Designing a minibinder against a Bacillus YopX family protein

The target is a YopX family protein from Bacillus.

Target sequence: MRETKFRGRKINSDKWVVGNLGYTKTGGGNAGILVDGKLHIVDSETVSQFTGLYDKNRKEIYEKDVAHMVGVIPGFEMDYVGIVKFIDGSYVLENLAGNDGWLLFQEGAEVEVLGDVHKTPGLLAGVNK

Starting binder sequence: MPLGEKSPYLARIFQRIYDKMRVNLKKQGKGKEEIERIVKEEKIKMEKIRLRQAYEHLKREAQ

Co-folded model of the target and the binder:
Amino acid sequence: MRETKFRGRKINSDKWVVGNLGYTKTGGGNAGILVDGKLHIVDSETVSQFTGLYDKNRKEIYEKDVAHMVGVIPGFEMDYVGIVKFIDGSYVLENLAGNDGWLLFQEGAEVEVLGDVHKTPGLLAGVNK
Amino acid sequence: MPLGEKSPYLARIFQRIYDKMRVNLKKQGKGKEEIERIVKEEKIKMEKIRLRQAYEHLKREAQ
Repeated sequence: MRETKFRGRKINSDKWVVGNLGYTKTGGGNAGILVDGKLHIVDSETVSQFTGLYDKNRKEIYEKDVAHMVGVIPGFEMDYVGIVKFIDGSYVLENLAGNDGWLLFQEGAEVEVLGDVHKTPGLLAGVNK
Repeated sequence: MPLGEKSPYLARIFQRIYDKMRVNLKKQGKGKEEIERIVKEEKIKMEKIRLRQAYEHLKREAQ
């Protein structure tokens, strides 16, 4: 059974916390993440759920991560970079425009987390040209 | 909608993948019947992965 957990960036900080979601965004634009019974206030836009999947380096893959997937399927090699999203029951790597993507899967493919959209904003500027 | 049902968005992504497979396999000299067998097998593999992901996601939400 995969662990249910969230990450979020503490407000006015570059530090991240991982734990249970204590509350979601209300009218204030912030959220809370519980770590060992303590509530940390985080930027609600950075809150992302652990997918239960791990990259090639055993790094946990979260929603809103930017990841690189390389694999071979019949007929061609797959080489794609995108943003991790959960769409219609599936994890997808989606391009910046939100109009194209690839199914995120582990068998027959190698996945590497490159960063996230909030920590490495320049990463997306060069990826889907 | 039952577990694993695809939206129009995912259906379009998968159709693009399968069409690209067909084109490339044809360029490799494979016949139409072999190509469709390969595509069918890949469709089954992808649906199993999707169903597993959806099931595990629902289990996490139930906790």

All structures and effects described here come from computation, not from experiment.

The first variant changes binder His57 to Asn and Gln63 to Tyr. His57, in helix 2, rests against target Phe86, and Gln63, at the binder's C-terminus, touches target Met1. Predicted binding is stronger, and the variant becomes the parent sequence. Asn57 keeps target Phe86, adds Tyr91 and hydrogen-bonds to the Gly89 backbone. Tyr63 settles among target Phe6, Val47 and Ser48, with hydrogen bonds to target Glu63 and the Gln49 backbone. Either substitution could account for the gain.

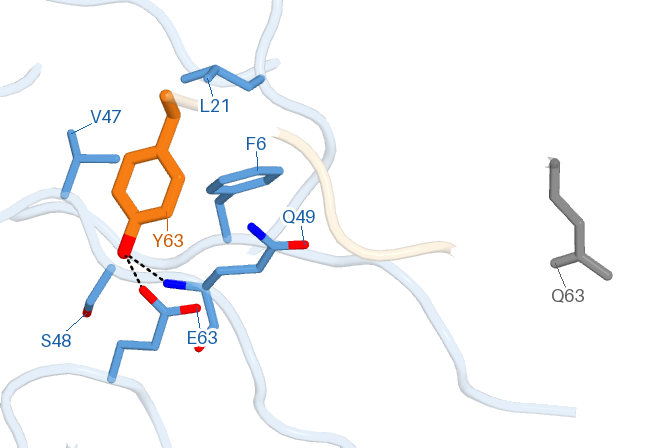
Gln63 to Tyr near target Phe6, Gln49 and Glu63, with the old side chain gray, the new one orange and target residues blue. Each close-up shows one of several predicted models, with close polar atoms joined by dashes; a bond that most other predictions lack is treated as absent in the text.

Next, Arg52 and Arg60 in binder helix 2 both become Lys. Arg52 forms a salt bridge with target Glu107, while Arg60 pairs with target Glu63 and lies against Phe86. The result is a predicted loss, so the parent sequence stays. Neither lysine holds a firm contact. Charge alone seems insufficient, perhaps because lysine lacks arginine's reach and flat guanidinium group.

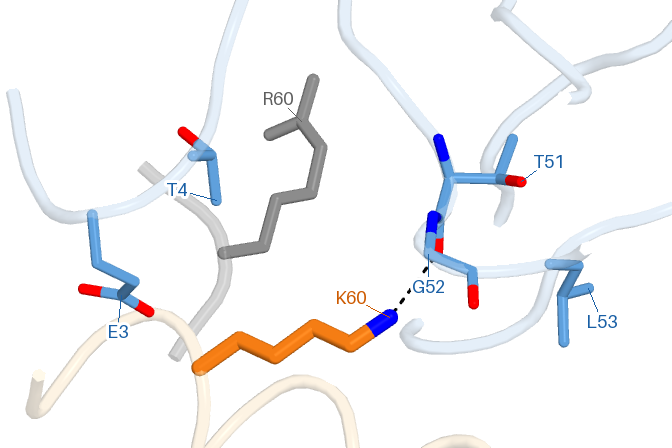
Arg60 to Lys, with target Thr4, Thr51 and Gly52.

Binder Asn57 to His is now made alone, replacing the amide that touches target Phe86, Tyr91 and the Gly89 backbone. Predicted binding is reduced, and Asn57 is retained. Histidine meets target Phe86 and hydrogen-bonds to Tyr91, but the Gly89 bond disappears, as does the salt bridge of neighboring binder Arg60. This reversal isolates a benefit of asparagine, which probably fits better beside that arginine.

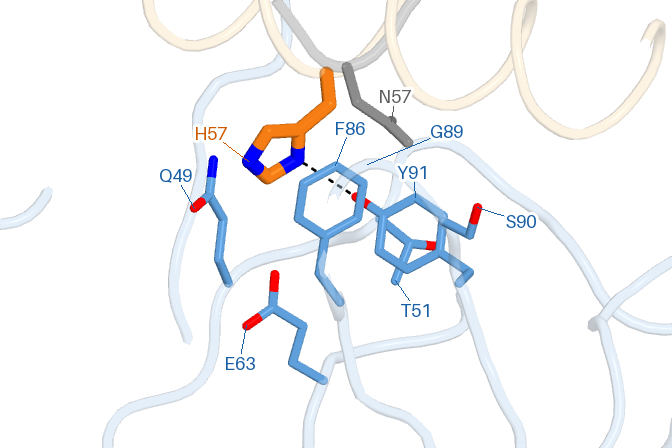
Asn57 to His, with target Phe86, Gly89 and Tyr91.

The next variant combines Tyr9 to Lys in binder helix 1 with Met46 to Trp in helix 2. Tyr9 touches target Ile87 and hydrogen-bonds to Glu94, and Met46 contacts target Phe105. Predicted binding improves, and both substitutions are carried forward. Lys9 keeps target Ile87 and makes a salt bridge with Glu94, while Trp46 spreads across target Trp102, Leu103 and Phe105. Charge pairing and wider hydrophobic coverage are both plausible causes.

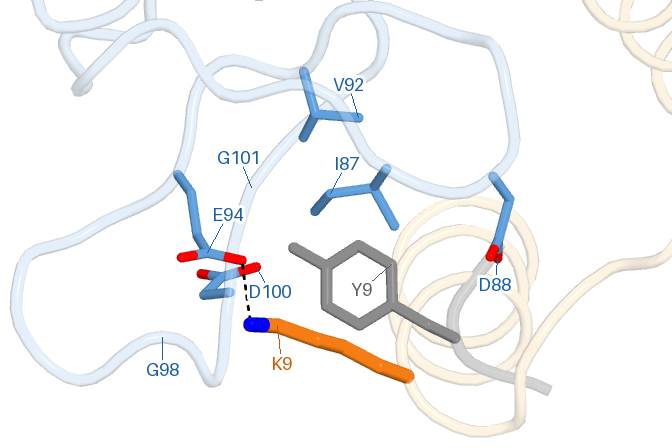
Tyr9 to Lys, with target Ile87 and Glu94.

Met21 to Ala shortens a side chain in binder helix 1 that lies against target loop residues Ile73, Pro74 and Phe76. This brings a predicted gain and a new parent sequence. Ala21 touches only target Phe76, but binder Tyr18 and Glu42 now reach that ring too. The smaller residue may let the ring nestle between the helices.

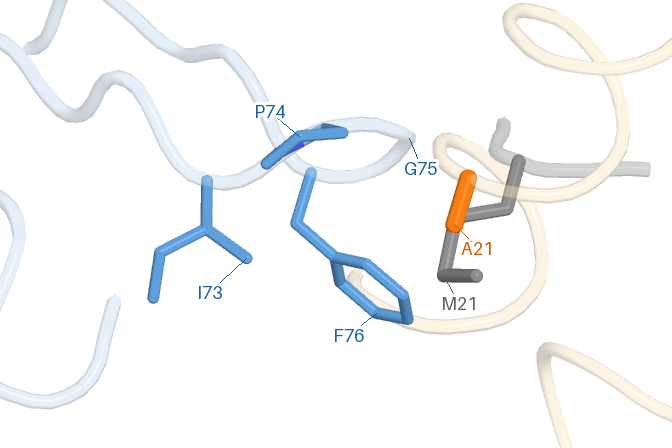
Met21 to Ala, with target Ile73, Pro74 and Phe76.

In this background, binder Asn57 is changed to His. The asparagine still contacts target Phe86 and Tyr91 and bonds to the Gly89 backbone. Predicted binding is much weaker, and the substitution is dropped. Histidine keeps both aromatic neighbors but again lacks the backbone bond, suggesting that the ring cannot reproduce the compact amide's geometry.

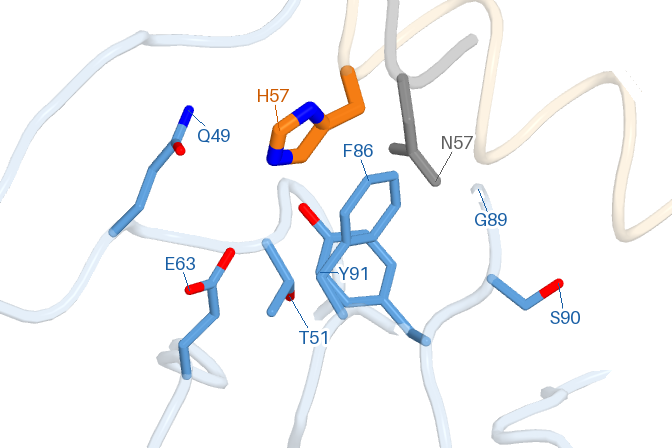
Asn57 to His, with target Phe86, Gly89 and Tyr91.

Arg16 to Met in binder helix 1 comes with Glu61 to Gln in helix 2. Arg16 forms a salt bridge with target Asp100. Glu61 touches target Thr4 and Phe6, and its backbone bonds to Gln49. The predicted loss is large, and neither is kept. Met16 lies against target Asn99 and Asp100 without a charge to offer, Gln61 only grazes the target, and binder Arg60 loses its salt bridge. Lost charge pairing at both sites may be responsible.

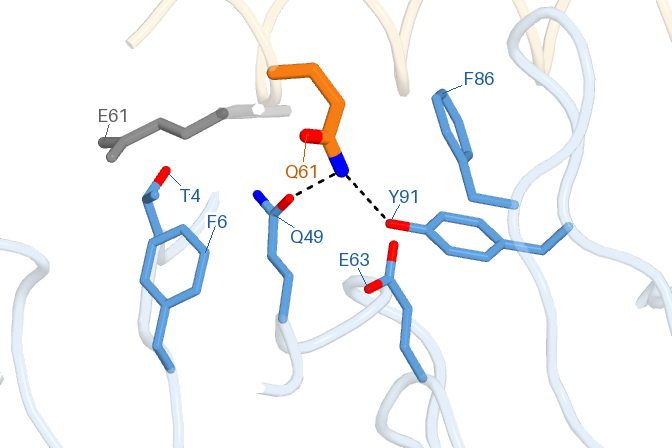
Glu61 to Gln, with target Thr4, Phe6 and Gln49.

Another variant joins Leu10 to Ile in binder helix 1 with Gln53 to Tyr in helix 2. Leu10 contacts target Ile87 and Asp88, and Gln53 hydrogen-bonds to target Ser90 and the Leu104 backbone. Predicted binding is sharply reduced, leaving the parent sequence in place. Ile10 retains only target Ile87, and Tyr53 trades its hydrogen bonds for contact with target Phe105. A bulky ring may suit this polar site poorly, though isoleucine's branching near the backbone could also matter.

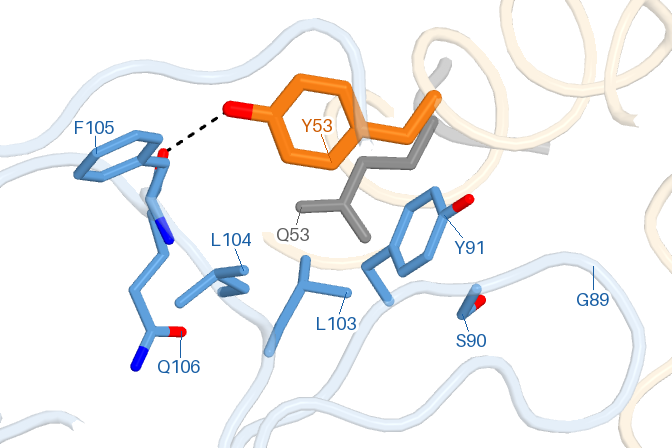
Gln53 to Tyr, with target Ser90, Leu104 and Phe105.

Gln53 to Glu is then paired with Lys59 to Arg, both in binder helix 2. Gln53 has the bonds just described, and Lys59 touches target Met1. Predicted binding is far weaker, so the pair is set aside. Glu53 gains a salt bridge with target Arg2 but loses both earlier bonds, while Arg59 makes only glancing contact. Glutamate cannot donate hydrogen bonds as an amide does, a likely cost that is not separated here from that of Arg59.

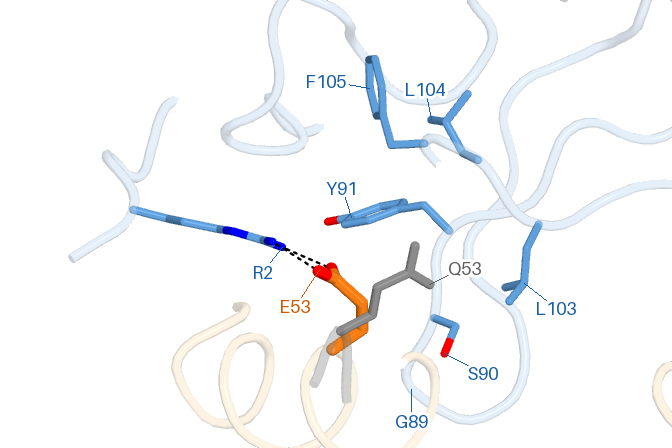
Gln53 to Glu, with target Arg2, Ser90 and Leu104.

The next substitutions are binder Tyr18 to Thr and Tyr63 to Phe. Tyr18, in helix 1, leans on target Phe76, and the terminal Tyr63 sits by target Phe6, bonding to Glu63 and the Gln49 backbone. A large predicted loss follows, and both tyrosines stay. Thr18 has no lasting contact. Phe63, lacking the hydroxyl, makes neither hydrogen bond and lies against target Phe6, Leu21 and Thr24. Lost aromatic packing, lost polar anchoring or both could explain the outcome.

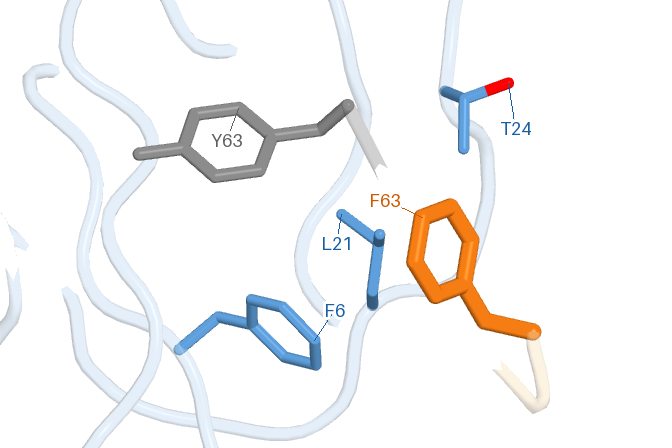
Tyr63 to Phe, with target Phe6, Leu21 and Thr24.

Binder Leu10 to Asp is tested with Trp46 to Tyr. Leu10 touches target Ile87 and Asp88, while Trp46 by now spans target Ile73, Phe76, Trp102, Leu103 and Phe105. Predicted binding is greatly reduced, and the variant is discarded. The binder shifts on the target, with Tyr46 reaching only target Leu103 and Asp10 only target Ile87. The smaller ring probably covers the hydrophobic patch less well, and target Asp88 may repel the new aspartate.

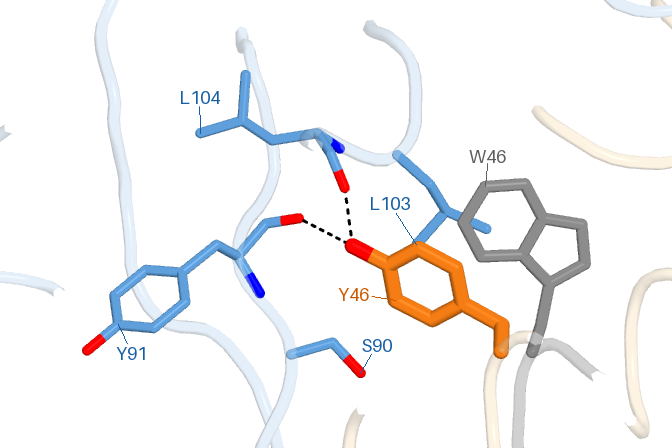
Trp46 to Tyr, with target Ser90, Tyr91 and Leu103.

Asn57 to Leu and Arg60 to Lys alter adjacent turns of binder helix 2. Both original residues touch target Phe86, with the asparagine bonding to the target's Gly89 backbone and the arginine to its Glu63. The variant shows much weaker predicted binding and is not adopted. Leu57 contacts only target Tyr91, and Lys60 merely brushes target Gly52. As in earlier variants at these positions, the missing polar bonds are a likely cause.

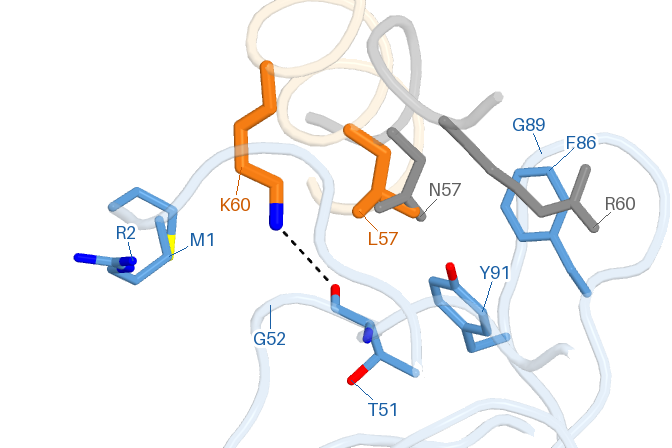
Asn57 to Leu and Arg60 to Lys, with target Gly52, Phe86, Gly89 and Tyr91.

Binder Lys9 to Val is combined with Ala54 to Trp. Lys9 touches target Ile87 and pairs with Glu94. Ala54, in helix 2, sits against target Gly89, their backbones hydrogen-bonded. Predicted binding falls steeply, and the parent sequence stands. The binder changes position, placing Val9 by target Asn99 and Asp100, and Trp54 by target Asp88. The salt bridge is gone, and tryptophan may be too large for so close an approach of the backbones.

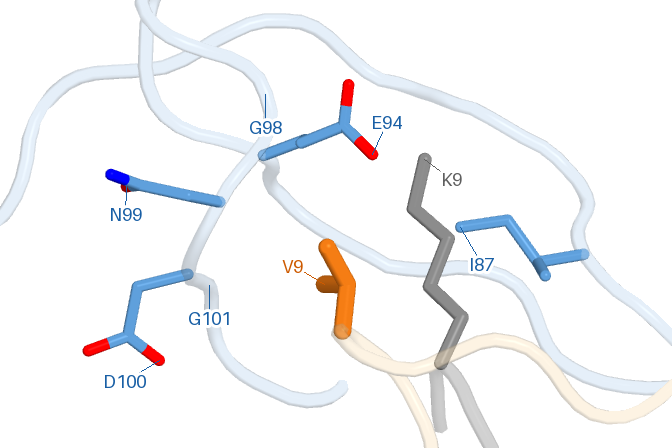
Lys9 to Val, with target Glu94, Asn99 and Asp100.

Lys20 to Glu reverses the charge of a residue in binder helix 1 that forms a salt bridge with target Asp100. Predicted binding is weaker, so this variant is not carried forward. Glu20 rests against target Phe76, while binder Tyr18 loses its contact with that ring. The broken bridge or the rearranged packing may contribute.

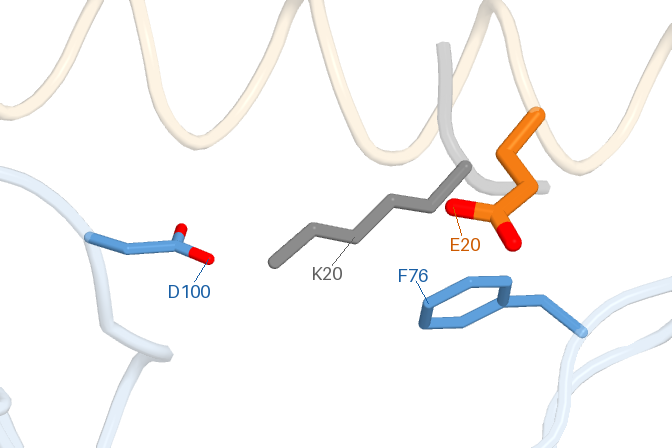
Lys20 to Glu, with target Phe76 and Asp100.

The following variant makes Lys20 to Glu together with Glu42 to Gln in binder helix 2. In the parent sequence, Lys20 pairs with target Asp100 and Glu42 touches target Phe76. Predicted binding is improved, and both substitutions are adopted. Glu20 has no stable partner, Gln42 contacts target Ile73 as well as Phe76, and binder Asn24 gains a bond to the target's Gly75 backbone. Since Glu20 alone is unfavorable, the gain points to Gln42, at least in this pairing. A neutral amide is probably easier than a carboxylate to place against this hydrophobic loop.

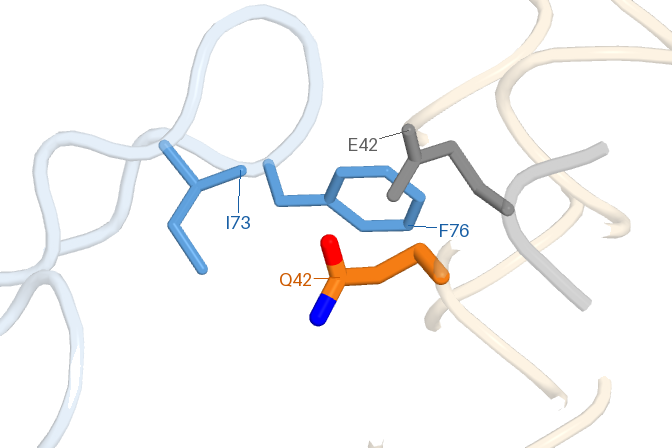
Glu42 to Gln, with target Ile73 and Phe76.

Met1 to Asn, at the binder's N-terminus, and Ala62 to Leu, at the end of helix 2, replace residues with no persistent target contact. Predicted binding is essentially unchanged, and the parent sequence is kept. Neither new side chain engages the target, which likely explains the neutral result despite some shifting contacts elsewhere.

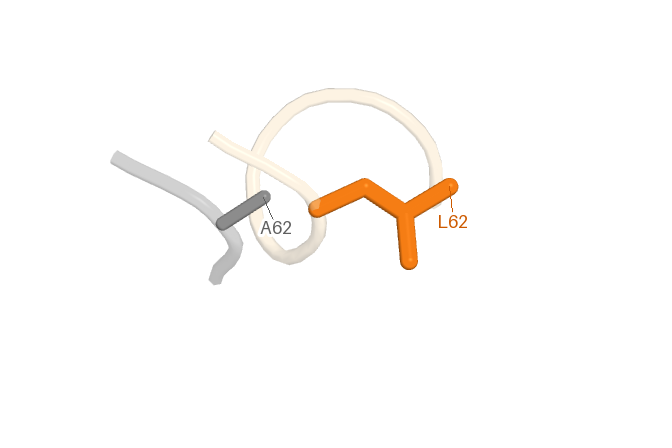
Ala62 to Leu, with no target residue near enough to be drawn.

The best design carries Tyr9 to Lys, Lys20 to Glu, Met21 to Ala, Glu42 to Gln, Met46 to Trp, His57 to Asn and Gln63 to Tyr. Its predicted binding is far stronger than that of the starting binder, and its interface is modelled with confidence.

Final binder sequence: MPLGEKSPKLARIFQRIYDEARVNLKKQGKGKEEIERIVKEQKIKWEKIRLRQAYENLKREAY

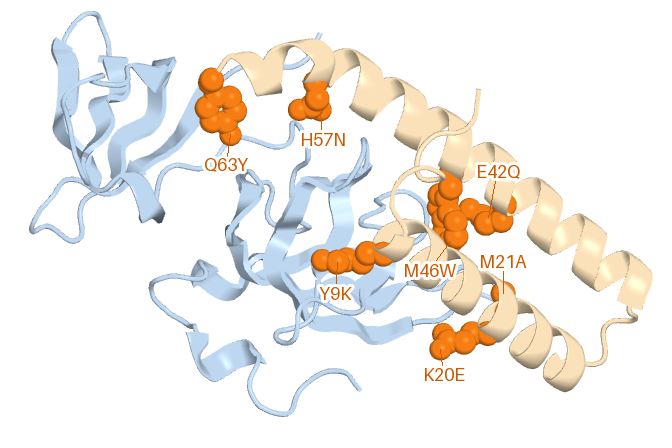
The whole final complex, with the target pale blue, the binder pale orange and side chains that differ from the start as orange spheres.

The predictions favor a binder that covers the target's hydrophobic patch of Phe76, Trp102, Leu103 and Phe105. The preferred arrangement has a large aromatic, Trp, at binder position 46, with a small residue at 21, a neutral amide at 42 and Tyr at 18 gathered around target Phe76. Beside the target's Ile87 to Gly89 turn, they favor Leu at binder position 10 and a small Ala at 54.

Around this packing, the predictions favor amides at binder positions 53 and 57, whose hydrogen-bond partners vary between models but include target Tyr91 in the final one. They also favor binder Lys9, Arg16 and Arg60 opposite target Glu94, Asp100 and Glu63, respectively, and a terminal Tyr near target Phe6, although its earlier hydrogen bonds are absent from the final model. The clearest thing to avoid is His at binder position 57. Paired substitutions, which leave individual blame uncertain, also argue against Lys at 60, Tyr or Glu at 53, bulk at 54, an acid at 10, a smaller ring at 46, and nonpolar replacements at 9 and 16.